Engineer: The target is a DUF3224 domain-containing protein, with this sequence: MNETHRATGSIESKSWEQSDFAGGDGPALAVAKGSDLYRGGIEGEAEWQGLTCTAADGSGSFDSLQRTRCTLGGRTGSFVLRMTGTFEATGDSRADWSVVPGSGTGELAGLAGSGGYESTAGTHTYTLTYHFE

The starting minibinder is: SIKVPVESLEDLIEALREQVREALEEWDRSGEKRAKSRAIYYLGDSIYIVELFMDRDDEGEEVSHRIEGINQSISLRTIAIILGQIIRELR

The two are predicted to dock like this:
């Protein structure tokens, strides 16, 4: 059963924690972590941790892992996303993400997929294209 | 903690700068190994809780921050970028 589904919706950040490491010349490096609320095709909460690389002008890139505990398409469980992305000094950002193979739990066992998010001008929206293996 | 009403992103940036400046100055003045600062900013219906954590030992100094938001009109990433740059500038 490899029927493909699509979830879209919004994300609201709830908390952000950050600390710089390995200081010196060049872009700033930080470890960051936080929690988000997901609405729409994914209904639930997420916790993430990642690394950021920020240029002097405030723009940069990040890599992270996120566990989302949710209902997705009527199925309840959790899963892990691996993300990479970029941000502008304004905070506008985008990410590509994929479901970590084998990370689905409960009714989400076998979940596979990819997608991403865009955050701009007070909106923070995502797409996940997924199927079950 | 200090409760700070602000009217704009620009006012929030200046308030964050003052929070960082005062916290770092007091930390230097006190000579304490660890210090923290907490402020609550009100921007319209949005609430931002901003904490700074300062820690030093034989190997160096660390400044980290935590941000929580309620009904945020400005993303926490935006605030984190601004706050990170302020900390880097003032340290």

All structures and binding outcomes here come from computation, and none has been measured.

What happens with Arg77→Ile/Arg88→Tyr, in the binder's second helix?

Analyst: Predicted affinity falls sharply. Arg77 lies against target Trp16, Phe62, Phe87 and Gly91, whereas isoleucine keeps only Trp16 and adds His124. Tyr88 still meets target Ala28 but cannot form arginine's salt bridge to Asp20, which passes to binder Arg91. Either replacement could be responsible, and the starting design remains the template.

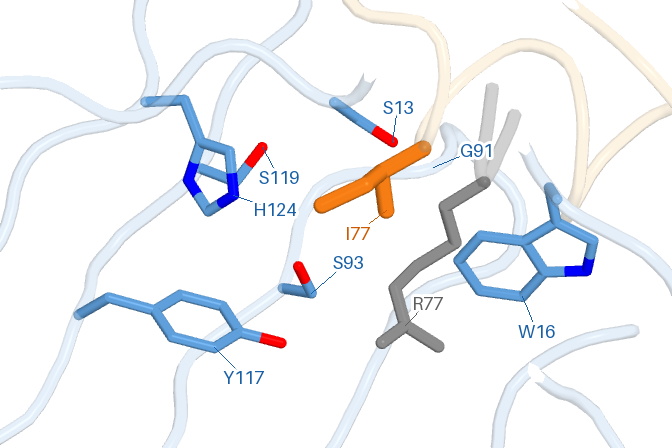
Arg77→Ile near target Trp16 and His124, with the old side chain gray, the new one orange and target residues blue. Each close-up shows one of several predicted models, with close polar atoms joined by dashes; some don't hold up in repeat predictions, and the text doesn't count them.

Engineer: What about Glu62→Asp/Arg66→Leu, in the binder's fourth strand?

Analyst: That variant ranks far lower. In the template, Glu62 hydrogen-bonds to target Ser19 and Arg66 forms a salt bridge with target Glu17. Shortening one side chain and removing the other's charge might disturb both, but the variant cannot be placed reliably, so its contacts are unknown.

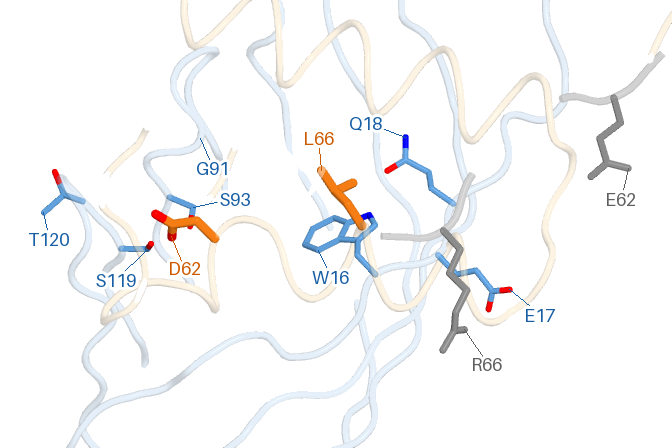
Glu62→Asp/Arg66→Leu laid onto the template's pose, with target Trp16, Glu17 and Gln18.

Engineer: And Glu62→Asp/Ala80→Glu?

Analyst: It is predicted to be very damaging, again with no dependable binding geometry. Ala80, on the second helix, sits against target Trp16. A long, charged side chain probably fits poorly beside that ring, though this pair does not isolate it.

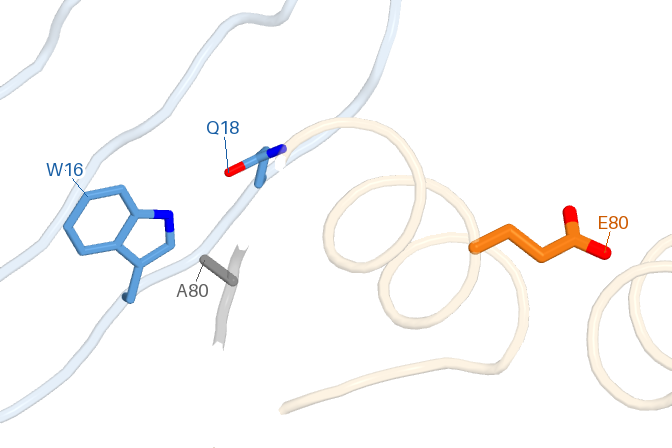
Ala80→Glu laid onto the template's pose, beside target Trp16 and Gln18.

Engineer: How does His65→Phe/Glu68→Asn/Ile81→Val fare?

Analyst: Predicted affinity rises, and this variant becomes the template. On the strand, Phe65 retains histidine's backbone hydrogen bond and packing with target Gln18, while position 68 still only grazes target Lys14 and Ser15. On the helix, Val81 keeps target Phe87 and trades Gly58 for Ala89 and Gly91, leaving binder Gln85 to meet Gly58. The smaller valine may seat the helix better, but the credit belongs to the set.

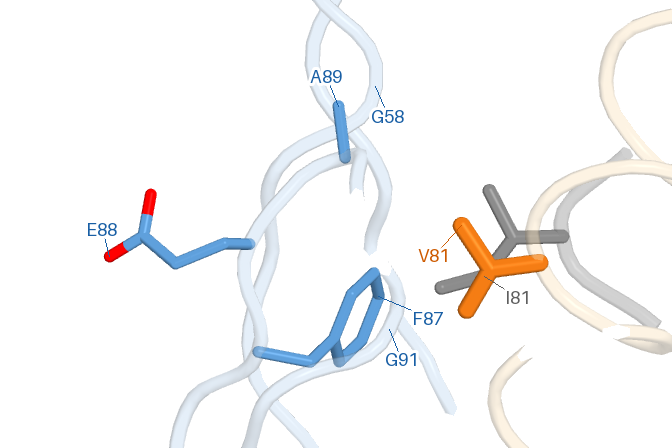
Ile81→Val among target Gly58, Phe87, Ala89 and Gly91.

Engineer: What does Asn68→Gln/Thr78→His do?

Analyst: The ranking hardly moves. Gln68 stays at the margin, like asparagine. On the helix, Thr78 only brushes the target, while histidine lies against Gly91, Asp92, Thr120 and Ala121 and hydrogen-bonds to Asp92 and Ala121. Perhaps stripping water from these polar groups offsets the new bonds. The template stays.

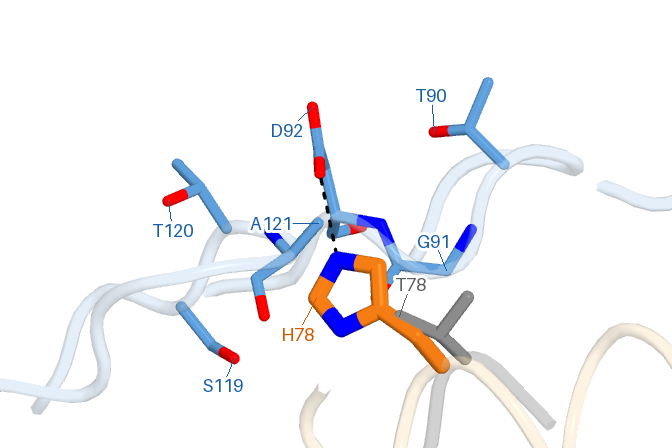
Thr78→His near target Gly91, Asp92, Thr120 and Ala121.

Engineer: And Leu76→Ile/Ile82→Leu, both on that helix?

Analyst: They are predicted to be tolerated, with no gain to carry forward. Leu76 spans target Ser13 through Trp16, and isoleucine keeps all but Trp16. Position 82 scarcely reaches target Ala89 either way. Nearby gains and losses may cancel: binder Ser75 adds a backbone hydrogen bond with target Ala121, while Arg77 leaves target Phe62.

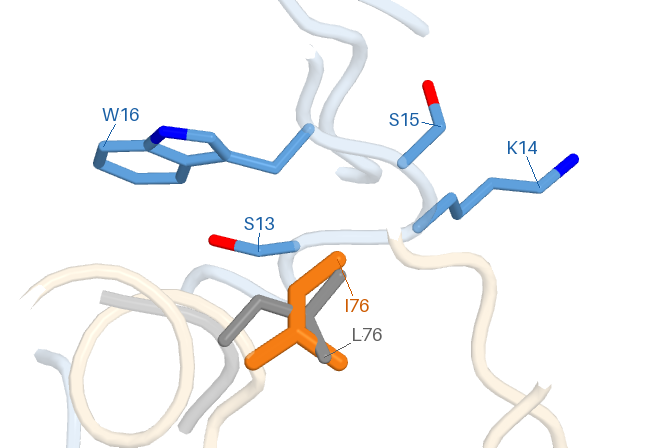
Leu76→Ile beside target Ser13 through Trp16.

Engineer: What comes of Phe65→His/Arg66→Tyr/Ile74→Glu?

Analyst: The modelled interaction gets much weaker, and no trustworthy placement emerges. Position 65 reverts, Tyr66 lacks the charge that paired with target Glu17, and Glu74 adds a charge at a loop position that had no consistent target contact. Their effects cannot be separated.

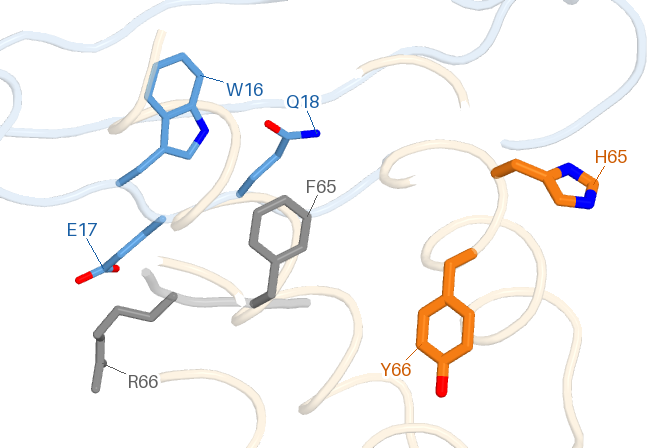
Phe65→His/Arg66→Tyr laid onto the template's pose, along target Trp16, Glu17 and Gln18.

Engineer: How about Leu76→Tyr/Ile82→Leu?

Analyst: Predicted affinity holds about level, so the template is unchanged. Tyrosine keeps leucine's contacts with target Ser13, Ser15 and Trp16 but loses Lys14, as does the backbone of binder Gly69. Leu82 makes no lasting contact. Position 76 apparently has room for a ring.

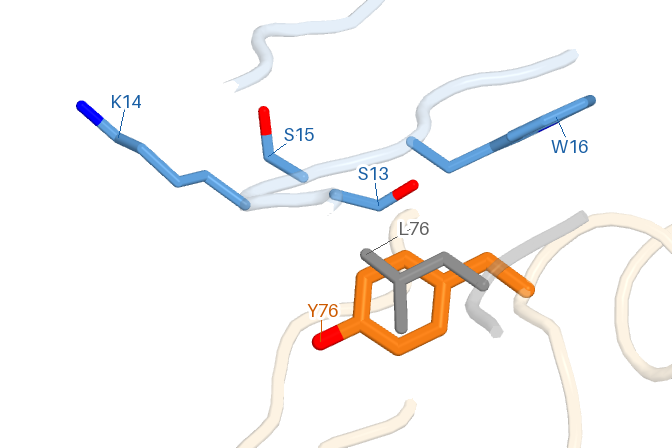
Leu76→Tyr beside target Ser13 through Trp16.

Engineer: And Phe65→His/Arg88→Tyr?

Analyst: This one ranks far lower. His65 preserves the contacts with target Gln18. Tyr88 rests against target Ala28 and Ala56 but gives up the Asp20 salt bridge. Binder Arg91 again takes over that bridge without rescuing the variant, which suggests that the charge's location matters, although the reversion at 65 may contribute.

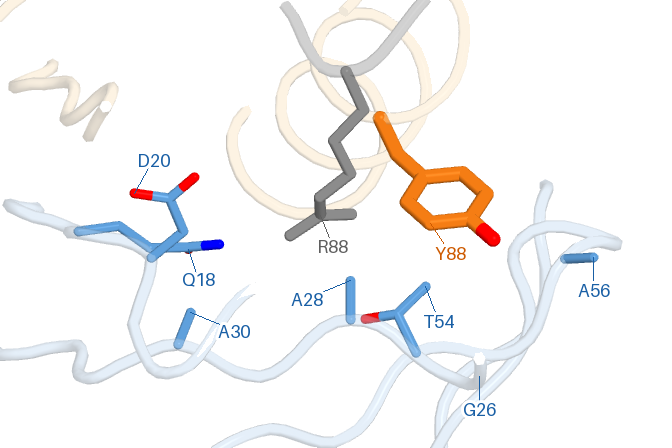
Arg88→Tyr near target Asp20, Ala28 and Ala56.

Engineer: What happens with Gln72→Pro/Arg77→Phe?

Analyst: The modelled interaction gets stronger, making this the new template. Phe77 gives up arginine's hydrogen bond to target Tyr117, keeps Trp16 and Phe62, and adds Phe87 and Ser93. A neutral ring plausibly suits this aromatic pocket better than a charge. In the loop, Pro72 stays against target Glu12 but loses the hydrogen bond to Ser13, which now bonds to the backbone of binder Leu76. Proline may also stiffen the loop, so either replacement could help.

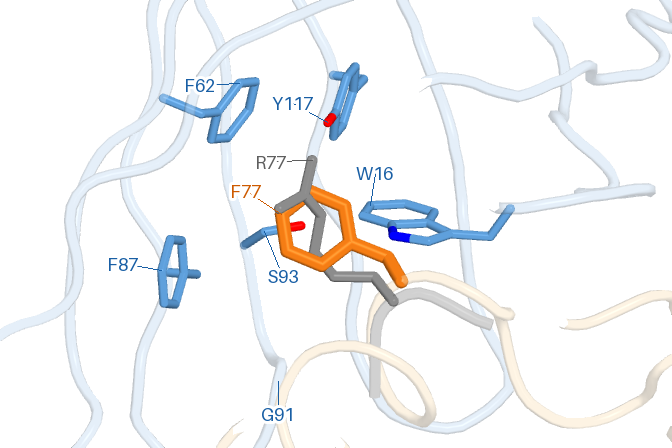
Arg77→Phe among target Trp16, Phe62, Phe87, Ser93 and Tyr117.

Engineer: Where does Phe65→Val/Ser73→Thr/Gln85→Phe land?

Analyst: Far lower than the template. Val65 keeps the backbone bond to target Gln18 but loses the packing against it. Loop residue 73 remains peripheral, near target Gly122. On the helix, Phe85 exchanges glutamine's hydrogen bond to the target Ala89 backbone for contact with Asp57 and Gly58. Lost packing at 65 or added bulk at 85 could explain the drop.

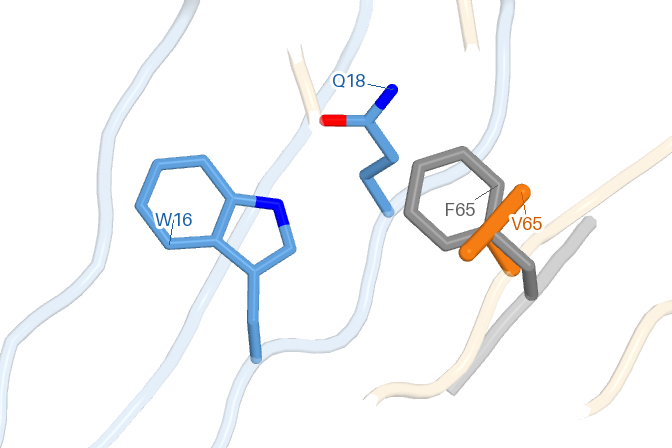
Phe65→Val beside target Trp16 and Gln18.

Engineer: What about Ile67→Trp/Asn68→Asp/Leu76→Met?

Analyst: Predicted affinity falls steeply. Trp67 retains the strand's backbone bond to target Trp16 and adds packing with Ser13 and Trp16. Met76 leaves target Lys14 and Ser15 for Tyr117 and His124, while Asp68 stays marginal. The contacts offer no clear cause, though tryptophan and methionine may compete for space.

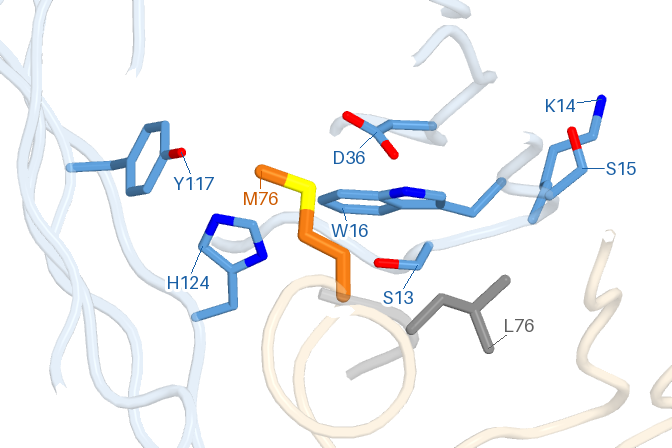
Leu76→Met with target Ser13, Trp16, Tyr117 and His124.

Engineer: And Phe65→Asn/Ile67→Val/Val81→Pro?

Analyst: The variant ranks lower. Both strand positions keep their backbone bonds, and Asn65 adds a hydrogen bond to target Gln18. However, Pro81 meets target Trp16 instead of Phe87 and Gly91, and binder Phe77 loses target Phe62, Phe87 and Ser93. Proline lacks the amide hydrogen that a helix uses, so it may distort this one and dislodge Phe77.

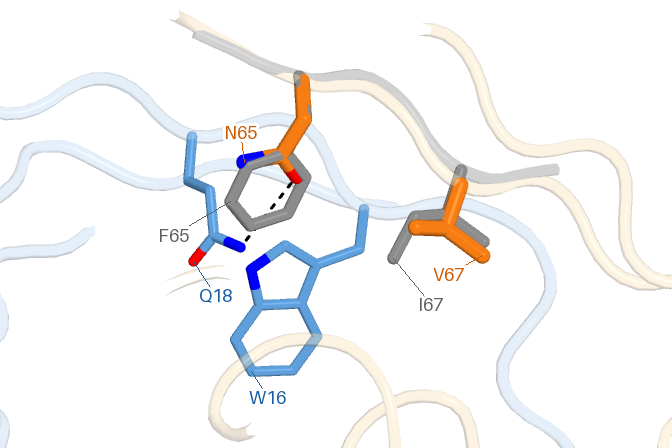
Phe65→Asn/Ile67→Val along target Trp16 and Gln18.

Engineer: How does Glu62→Asp/Ile82→Leu compare?

Analyst: It is predicted to be neutral and is not kept. Before and after, binder position 62 only skims target Asp20, and position 82 skims target Ala89 and Thr90. This points to Arg66→Leu and Ala80→Glu as the likelier causes of the earlier drops involving Asp62, although the template has since changed.

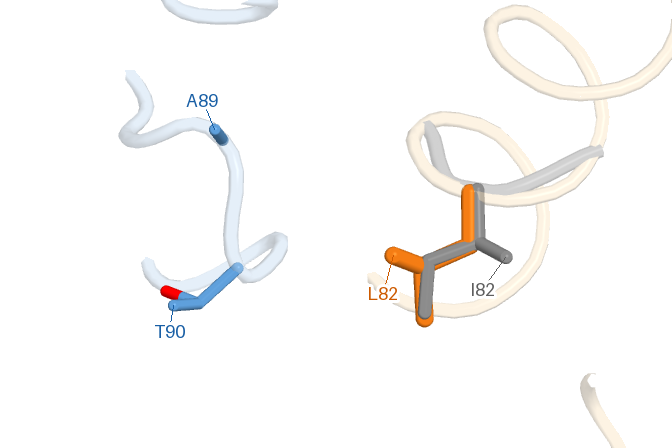
Ile82→Leu near target Ala89 and Thr90.

Engineer: What does Phe77→Trp/Arg88→Ile do?

Analyst: It greatly weakens the modelled interaction. Trp77 keeps target Trp16, Phe62 and Ser93 and hydrogen-bonds to the serine, but loses Phe87. Ile88 hardly reaches target Ala28 and surrenders the Asp20 bridge to binder Arg91. Losing Arg88 again accompanies a large fall, though the bigger ring could share the blame.

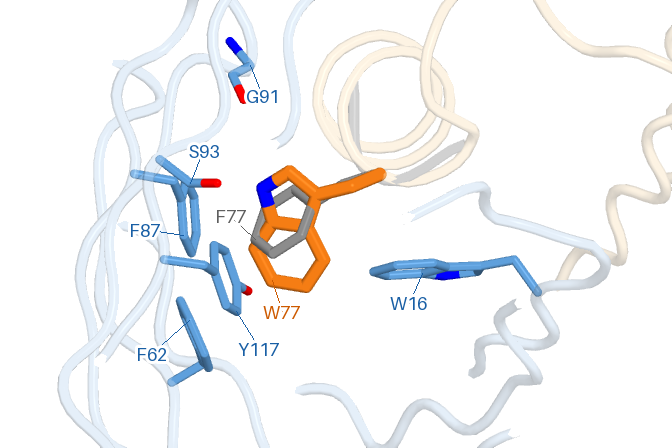
Phe77→Trp among target Trp16, Phe62, Phe87 and Ser93.

Engineer: And Leu76→Ile/Ala80→Asp?

Analyst: That pair is predicted to be severely damaging. Ile76 loses target Ser15 and the backbone bond to Ser13. Asp80 stays against target Trp16 and gains hydrogen bonds to it and Gln18. Since Ile76 is tolerated in an earlier template, aspartate is the stronger suspect: its bonds may not repay the cost of crowding a charge into alanine's space.

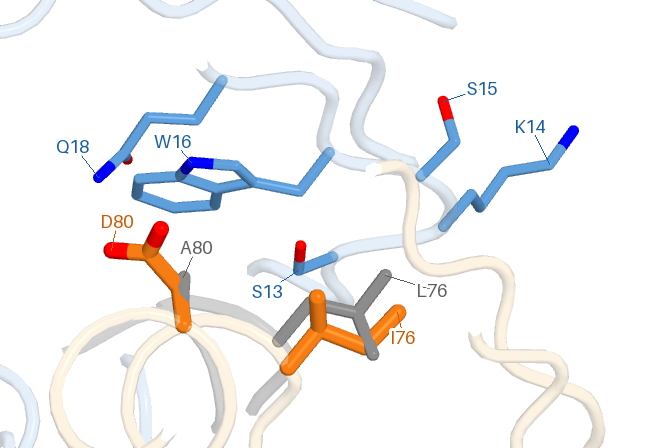
Leu76→Ile/Ala80→Asp with target Ser13, Ser15, Trp16 and Gln18.

Engineer: What is the result for Val81→Ala/Ile82→Tyr?

Analyst: Predicted affinity is essentially unchanged, and the template stands. Ala81 loses valine's packing with target Phe87 and Gly91, while Tyr82 settles against Thr90 in the target's loop. Binder Ser75 and Thr78 also gain contacts with target Ala121, which may compensate.

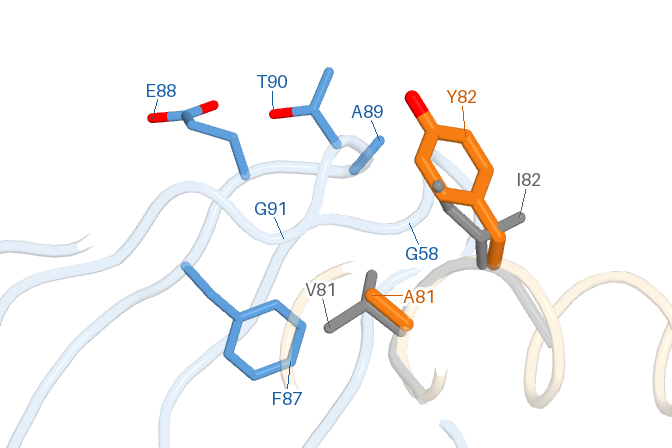
Val81→Ala/Ile82→Tyr near target Phe87, Thr90 and Gly91.

Engineer: How about Asp11→Glu/Ala39→Arg/Asn68→Leu?

Analyst: It ranks alongside the template without replacing it. Binder positions 11, in the first helix, and 39, in the second strand, have no stable target contact in either form. Leu68 now leans on target Ser15. Binder Arg66 loses its salt bridge to target Glu17, so that bridge alone seems unlikely to explain the earlier drops involving position 66.

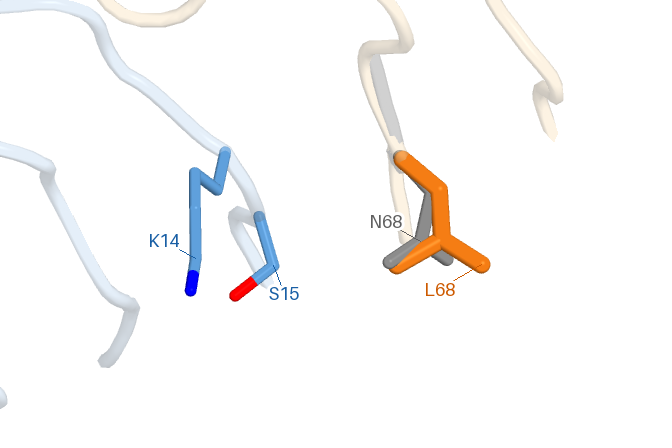
Asn68→Leu beside target Lys14 and Ser15.

Engineer: And Ala80→Leu/Ile82→Leu?

Analyst: Predicted affinity falls a long way. Leu80 reaches target Gln18 as well as Trp16, while binder Leu76 loses its contact with Trp16 and its backbone bond to Ser13. Leu82 remains peripheral and is tolerated in other variants, so bulk at 80 is the likely problem, even without a charge.

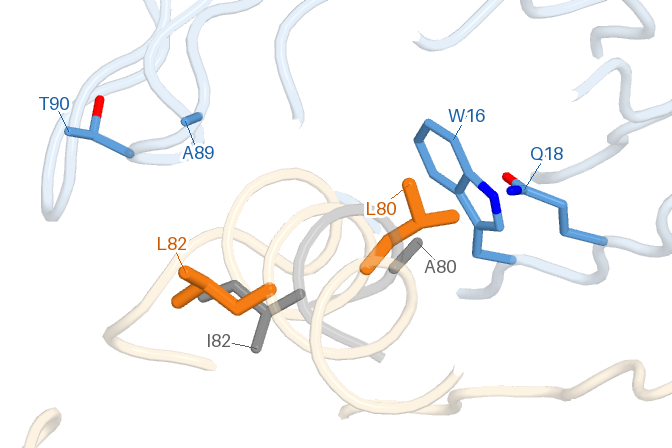
Ala80→Leu/Ile82→Leu with target Trp16, Gln18, Ala89 and Thr90.

Engineer: Which design is best overall?

Analyst: The template carrying His65→Phe/Glu68→Asn/Gln72→Pro/Arg77→Phe/Ile81→Val, which ranks far higher than the start and has a confidently predicted interface. Its sequence is: SIKVPVESLEDLIEALREQVREALEEWDRSGEKRAKSRAIYYLGDSIYIVELFMDRDDEGEEVSFRINGINPSISLFTIAVILGQIIRELR

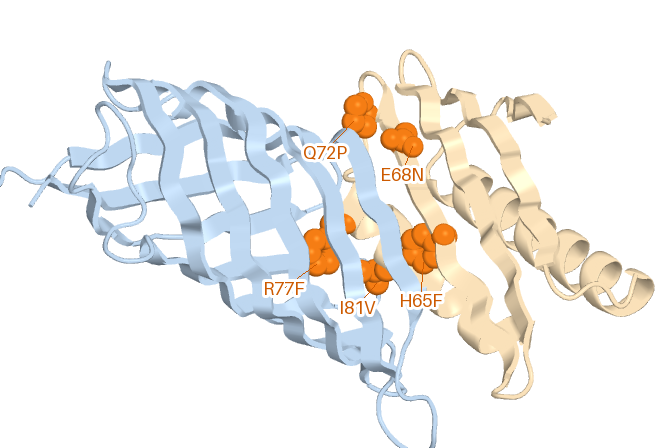
The final complex, with the target pale blue, the binder pale orange and side chains that differ from the start as orange spheres.

Engineer: What does this target want from a binder?

Analyst: The predictions favor a strand and a helix working together. Binder Phe65, Ile67 and Gly69 pair through their backbones with target Gln18, Trp16 and Lys14, while Arg66 faces target Glu17 and the loop's Pro72 meets target Glu12. On the helix, they favor leucine or another sizeable, largely nonpolar residue at 76, phenylalanine at 77 in the target's Trp16, Phe62 and Phe87 pocket, and a small alanine at 80. A compact side chain suits 81, and arginine at 88 complements target Asp20. Binder positions 68, 78 and 82 appear more permissive.

The predictions disfavor bulk or negative charge at 80, proline at 81, and replacing Arg66 or Arg88, although each preference is inferred from combined replacements. Extra contacts alone do not reliably raise predicted affinity, and side chains that fit the space around target Trp16 seem to matter more.